# A minibinder against the helical flank of lactoylglutathione lyase

The surface this binder covers is an exposed helix of a bacterial lactoylglutathione lyase, together with the loops beside it. The binder is a helical protein of 91 residues. All structures and binding outcomes here are computed from modelled complexes, not measured.

Target sequence: MEFLWATITVRNMEESLEFYQEIVGLSLNRRVQSNETTELAFLGDGQTQIELIHHSGRQAPETGKGISLGFAVEDLELMMERIKDKGLTMYDGPFAPNPHVRFFYVLDPNGLKIQFVERR

Starting binder: SLGRRALEEVYKLMVRFIERKAGKMERFLAVLRRYIEEFRPYSGRSQKRLASRLAEVLRRYGEKLSFWKVIDKLAKVFREELRRAEAEAAQ

Computed backbone of the complex, before any changes:
Amino acid sequence: MEFLWATITVRNMEESLEFYQEIVGLSLNRRVQSNETTELAFLGDGQTQIELIHHSGRQAPETGKGISLGFAVEDLELMMERIKDKGLTMYDGPFAPNPHVRFFYVLDPNGLKIQFVERR
Amino acid sequence: SLGRRALEEVYKLMVRFIERKAGKMERFLAVLRRYIEEFRPYSGRSQKRLASRLAEVLRRYGEKLSFWKVIDKLAKVFREELRRAEAEAAQ
Repeated sequence: MEFLWATITVRNMEESLEFYQEIVGLSLNRRVQSNETTELAFLGDGQTQIELIHHSGRQAPETGKGISLGFAVEDLELMMERIKDKGLTMYDGPFAPNPHVRFFYVLDPNGLKIQFVERR
Repeated sequence: SLGRRALEEVYKLMVRFIERKAGKMERFLAVLRRYIEEFRPYSGRSQKRLASRLAEVLRRYGEKLSFWKVIDKLAKVFREELRRAEAEAAQ
């Protein structure tokens, strides 16, 4: 069993591509116009990717509130500065439940919780 | 020492890069200074290796990649070299 990707239906493809590339720091793997109304983008070069789907002419569905996506960062303070520099507001945190883990949350452009995690 | 001088020189290069690309971002400068200080107790060889790798990131990518992609590479190099230096000191 392999975990291939998480799929996010997006409100605006360019806005979400900017977030996941420039803020999260994922590389664009591929981008394809699947048909006249559907565009796909795959992000990340690891074992698991993020898939973005945009349906032109349709309102994106509401993002589930019980799901978040976690990304490892090398330095939490630098990530918090990046968030501020990009004009984003911290959604929740920072938290330090033990000496080995610190994290905080932001919302992506679609309202999905994104967790940045520093592990020591 | 030669290691400590190398760290100070690469810190100056990083400061100039930050100021040129992002203007005055005091909190970024403070984080980068903390990186250099955190490496102070390790060997001169480890210090020179860190300084060399950080300078190479700036030389190779400083004009080619976006500001945040360069910052990510600097942070990654620092964490890799810190883990290496900690392992070497534990032996």

The target helix presents E77, L78, E81, R82, K84, D85 and K86, and the loops add G25, E74 and D75. Each variant is built on and compared with the template, meaning the best design so far. The first template is the starting binder, which has no reliable placement on the target.

## Binder helices 2 and 4 and the loop before helix 2

Compared with the template, the binder carrying V31N+E38R shows a loss of predicted affinity. Both mutations sit on helix 2, where one makes a hydrophobic side chain polar and the other reverses a charge. Neither design docks convincingly, so contacts cannot explain the loss.

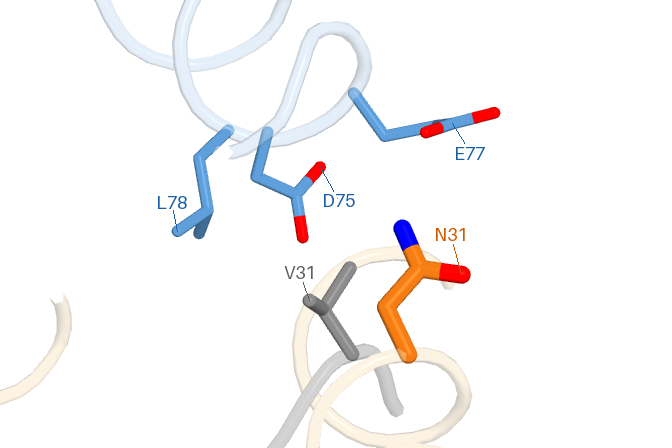
V31N is shown with target D75, E77 and L78, with the old side chain in gray, the new one in orange and target residues in blue. The close-ups each come from a single predicted structure, whose polar contacts are dashed; the description keeps to bonds found in a majority of the models.

For E38D, the prediction is that binding worsens. Aspartate keeps the negative charge on a shorter side chain. Reach may matter here, but the placement is still too uncertain to tell.

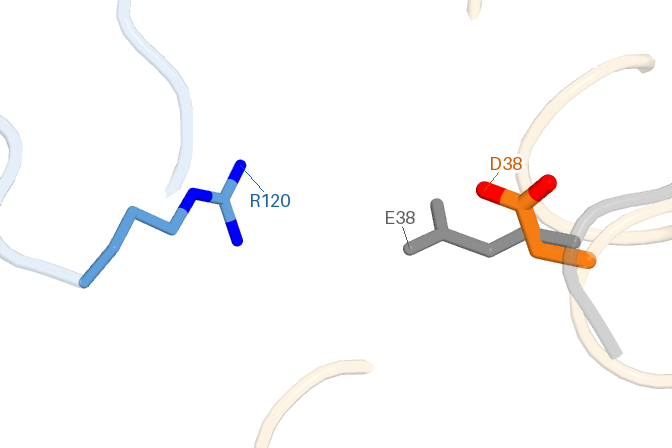
E38D is shown with target R120.

Judged against the template, the W68R+D72F variant's modelled hold on the target is looser. On helix 4, an aromatic residue becomes basic and an acid becomes aromatic. There are again no trustworthy contacts to interpret, and the mutations are dropped.

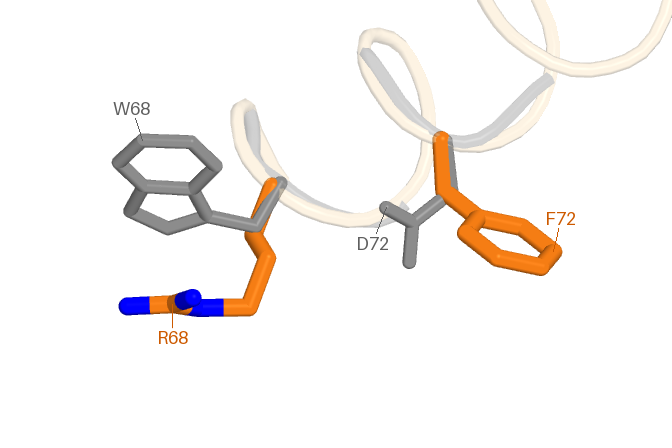
W68R+D72F is shown with the old binder laid onto the new pose.

The binder carrying M25Y shows about the same predicted affinity as the template. The tyrosine sits in a loop and makes no lasting contact with the target, which fits the neutral result. The starting binder remains the template.

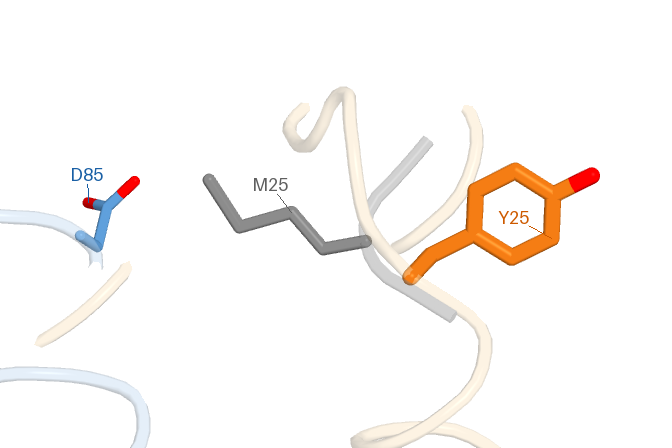
M25Y is shown with target D85.

## The face of helix 2

With V31I+Y35M, predicted binding improves greatly. The binder now has a defined position: its I31 rests against target E77, L78 and E81, and its M35 against target D75 and L78. Isoleucine offers slightly more hydrocarbon than valine, and methionine is slimmer and more flexible than tyrosine. Together they plausibly fit better around the target's leucine, a nonpolar spot among charged neighbours, although their effects cannot be separated. This variant becomes the template.

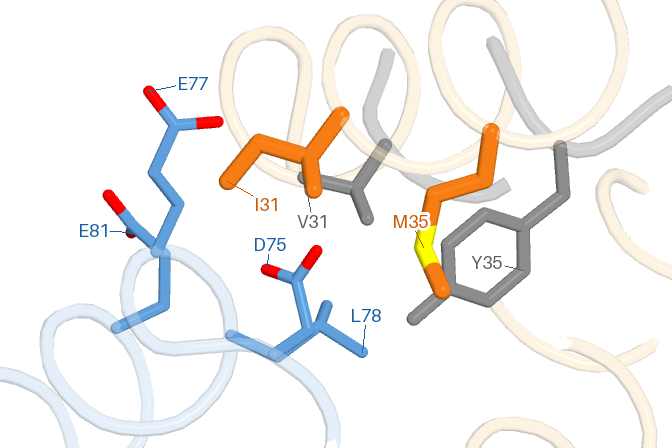
V31I+Y35M is shown with target D75, E77, L78 and E81.

Against this template, the E38R variant's predicted grip is far looser. Binder E38 forms a salt bridge with target R120, whereas R38 puts a positive charge beside that same arginine. Binder R34 also loses its salt bridge with target D75, and binder W68 comes away from target E81, though binder M25 now touches target D85. Repulsion is a likely contributor: a mostly acidic site can still have a basic rim.

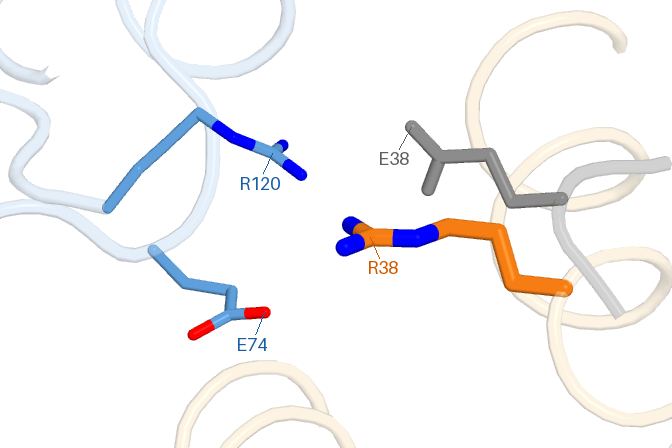
E38R is shown with target E74 and R120.

The binder carrying E38W also shows lower predicted affinity than the template. Tryptophan gives up the salt bridge with target R120 and only grazes target D75, while binder R79 loses its packing against target R120. The penalty is smaller than for arginine, consistent with removing an attraction without adding a repulsion. The template keeps E38.

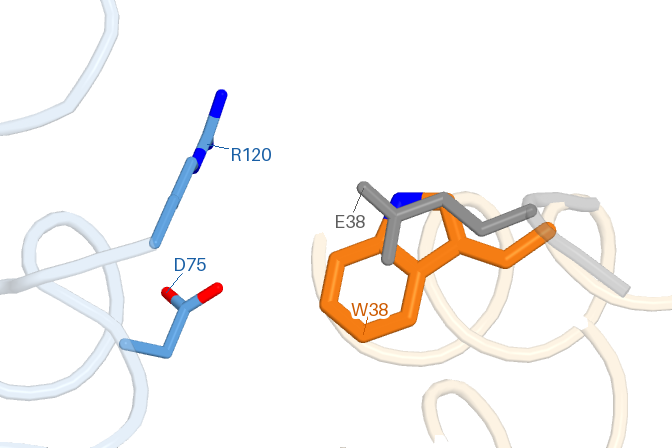
E38W is shown with target D75 and R120.

For F28Y+M35Q, computed binding worsens sharply. Binder F28 lies against target L78, while Y28 lies against target E81 and hydrogen bonds to target D85. Binder Q35 hydrogen bonds to target D75, replacing methionine's packing against target D75 and L78. Binder W68 also loses its hydrogen bond to target D85, and binder R34 and R79 draw away from target R120.

Both mutated positions leave the target's leucine, so the new hydrogen bonds may be poor payment for lost nonpolar contact, since polar groups already have partners in water. Neither mutation is kept.

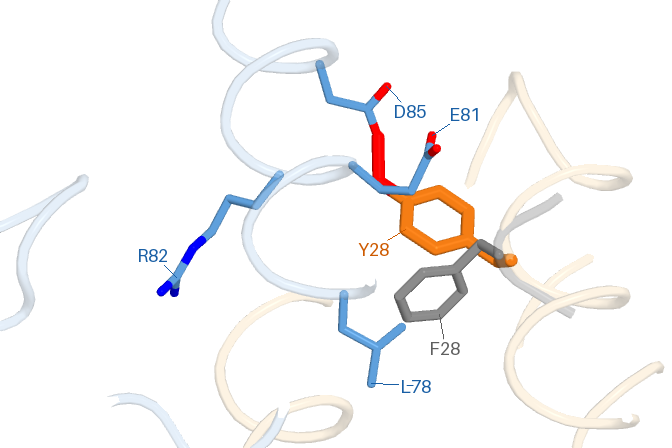
F28Y is shown with target L78, E81, R82 and D85.

Judged against the template, the F28V variant's predicted hold is far firmer. Valine sits against target E81, where phenylalanine contacts target L78. Binder M25 gains contact with target D85, and the salt bridge from binder E38 to target R120 disappears. A smaller side chain may let helix 2 seat more comfortably, but the contacts do not explain so large a gain. They do show that neither that salt bridge nor contact between position 28 and the leucine is indispensable in the model. F28V joins the template.

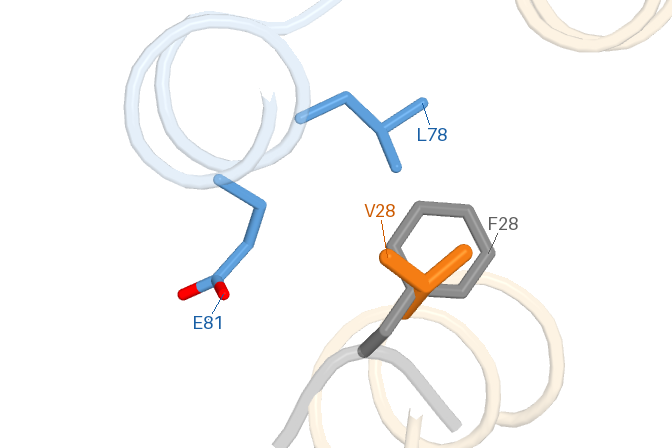
F28V is shown with target L78 and E81.

## Around the target's acidic loop

Relative to the template, the binder carrying A75Q shows a large loss of predicted affinity. On helix 4, A75 lies against target E74, and the longer glutamine touches target L78 as well. Binder R79 loses its hydrogen bonds to the backbone of target E74 and R119, moves away from target R120 and forms a salt bridge with target E74. Binder V28 picks up target L78. Despite the added contacts, glutamine probably crowds a close approach between helix and loop, so alanine stays.

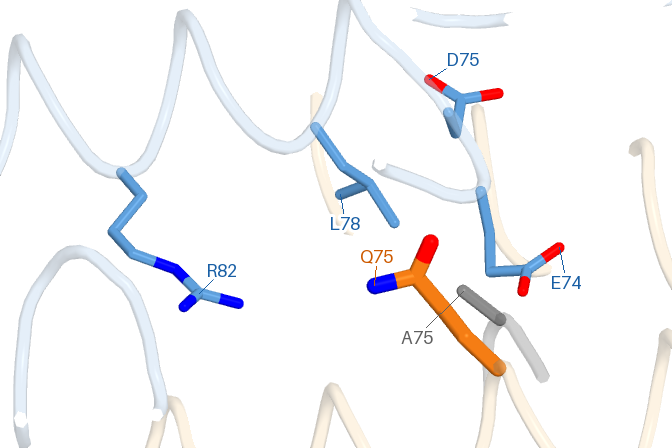
A75Q is shown with target E74, D75, L78 and R82.

With I31V+R79N, predicted binding holds about level. Binder V31 keeps target L78 but no longer reaches target E77, and binder V28 gains contact with that leucine. Binder R79 leans on target E74 and hydrogen bonds to the backbone of target E74 and R119, at the price of lying near the positive target R120. N79 instead hydrogen bonds to the backbone and side chain of target E74. These changes may be small or may cancel, and the template is unchanged.

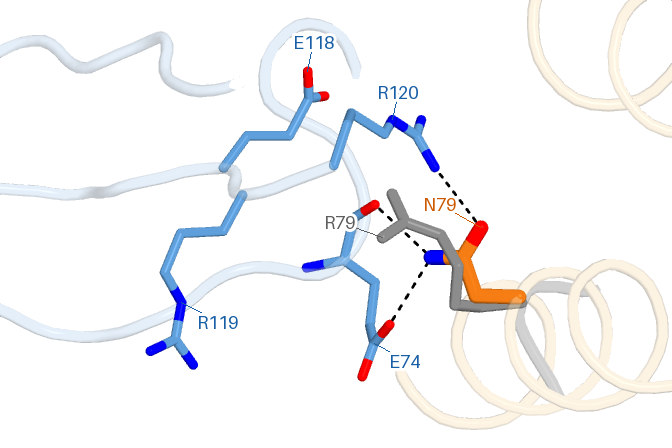
R79N is shown with target E74, E118, R119 and R120.

The M35R+R79N variant's modelled hold is firmer than the template's. Binder R35 trades methionine's packing against target D75 and L78 for a salt bridge with target D75, and binder N79 again hydrogen bonds to target E74. Binder R34 gives up its own bridge to target D75, while binder S66 and K69 lose their polar contacts with target E22.

Arginine and asparagine are both sensible partners for an acidic loop. The preceding variant hints that M35R matters more, but neither mutation is tested alone. Both enter the template.

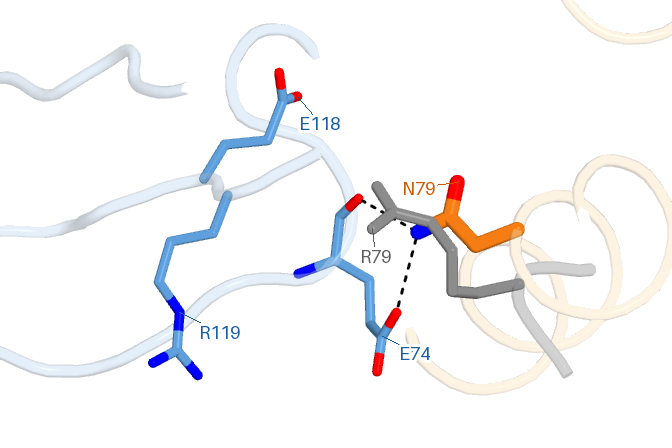
R79N is shown with target E74, E118 and R119.

## Across the target helix and its edges

Compared with the template, the binder carrying W68E+D72Q shows a steep drop in predicted affinity. Binder W68 spreads across target E81, R82 and D85 and hydrogen bonds to the last of these. E68 contacts only target R82, with which it forms a salt bridge. Binder D72 loses its own bridge to that arginine on becoming glutamine, which merely brushes target E74, and binder A75 gains contact with target E74. A likely cost is the broad indole ring, which can cover the hydrocarbon stems of charged side chains as glutamate cannot. The pair is dropped.

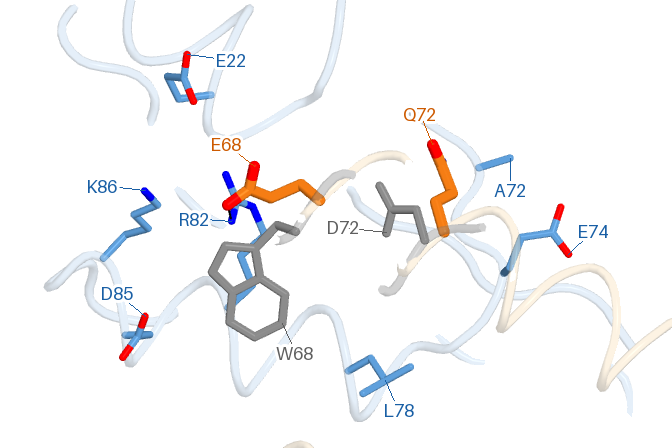
W68E+D72Q is shown with target residues including E74, L78, R82 and D85.

For L29K+N79R, computed binding stays about the same. Position 29 on helix 2 makes no persistent target contact as either leucine or lysine. Binder R79 keeps the backbone hydrogen bond to target E74, adds one to the backbone of target R119, and packs and pairs its charge with target E74. Binder R35 gains a salt bridge with target E77 but also nears the positive target R102. The busier interface brings no clear benefit, and the template keeps L29 and N79.

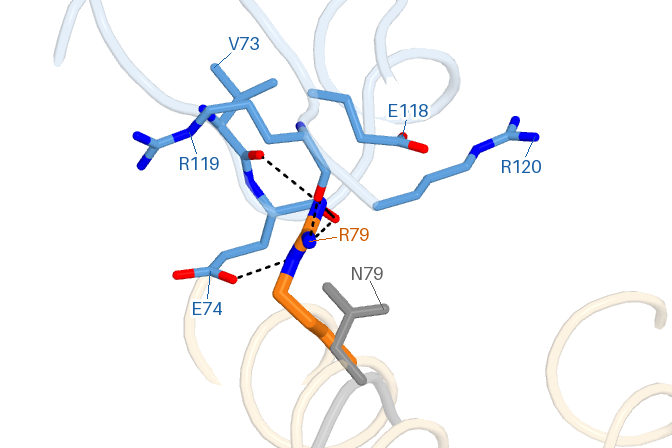
N79R is shown with target V73, E74, E118, R119 and R120.

Judged against the template, the R27Q variant's predicted hold is neither firmer nor looser. On helix 2, R27 rests against target E81 and forms a salt bridge with it, but also lies near target K84. Glutamine keeps the packing while shedding the attraction and the repulsion, which may roughly offset each other. R27 stays.

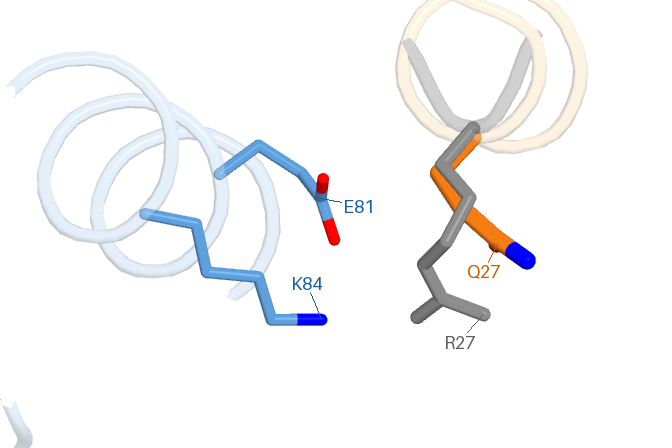
R27Q is shown with target E81 and K84.

The binder carrying D72N shows essentially no change in predicted affinity from the template. The salt bridge with target R82 goes, and asparagine makes only glancing contact with target E74. That bridge therefore seems dispensable, which points to W68E as the likelier problem in W68E+D72Q, although asparagine is an imperfect stand-in for glutamine. The template keeps D72.

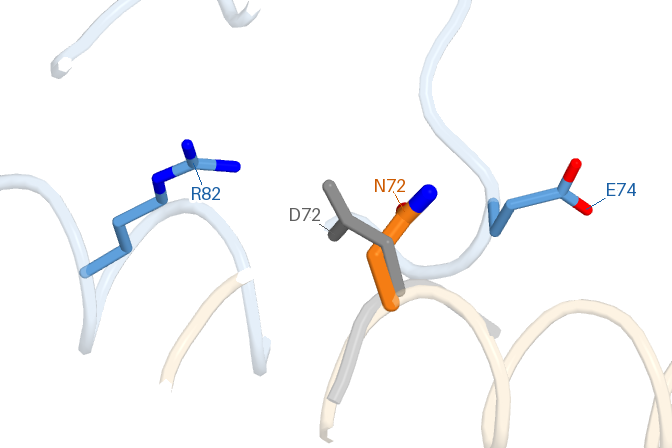
D72N is shown with target E74 and R82.

With R35H+N79R, predicted binding worsens. Histidine, shorter and mostly neutral, offers target D75 a hydrogen bond in place of arginine's salt bridge. Binder R79 contacts target E74 and hydrogen bonds to the backbone of target E74 and R119, losing asparagine's bond to the glutamate side chain. Because N79R is tolerated alongside L29K, the lost charge at position 35 is the more probable cause. Neither mutation is kept.

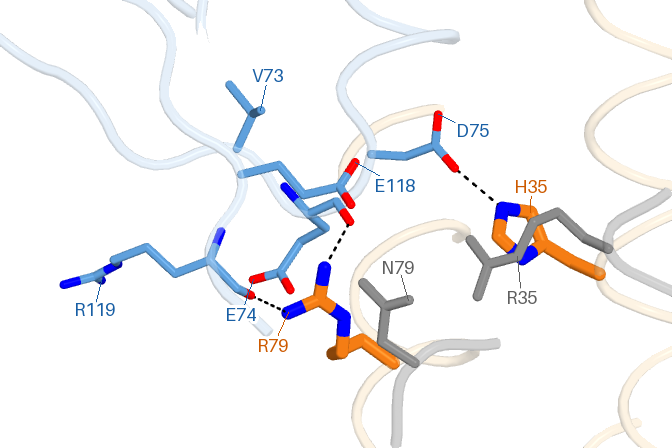
R35H+N79R is shown with target V73, E74, D75, E118 and R119.

## The whole interface

The best design overall is the M35R+R79N variant, which differs from the starting binder by F28V+V31I+Y35R+R79N. It is predicted to bind far better than the start, and its interface is modelled with confidence.

Final binder: SLGRRALEEVYKLMVRFIERKAGKMERVLAILRRRIEEFRPYSGRSQKRLASRLAEVLRRYGEKLSFWKVIDKLAKVFNEELRRAEAEAAQ

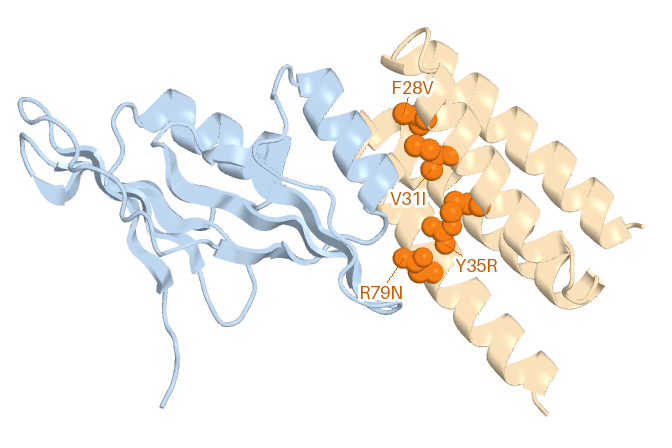
The final complex is shown with the target in pale blue, the binder in pale orange and the side chains that differ from the start as orange spheres.

The predictions favor a compact nonpolar centre against the target helix. Binder I31 and I71 cover target L78, a small branched residue at binder position 28 meets target E81, and binder W68 lies across target E81, R82 and D85. Around that centre, they favor partners for the target's acids: binder R35 for target D75, binder R34 for target E77, and a hydrogen bond donor, asparagine or arginine, at binder position 79 for target E74, which binder K76 also touches. The salt bridges from binder positions 27 and 72 appear individually optional.

On the binder, the predictions argue against an aromatic ring at 28, enlarging A75 to glutamine, and replacing E38, especially with a positive charge facing target R120. Variants that replace W68 or put glutamine or histidine at 35 also fare poorly, though each carries a second mutation.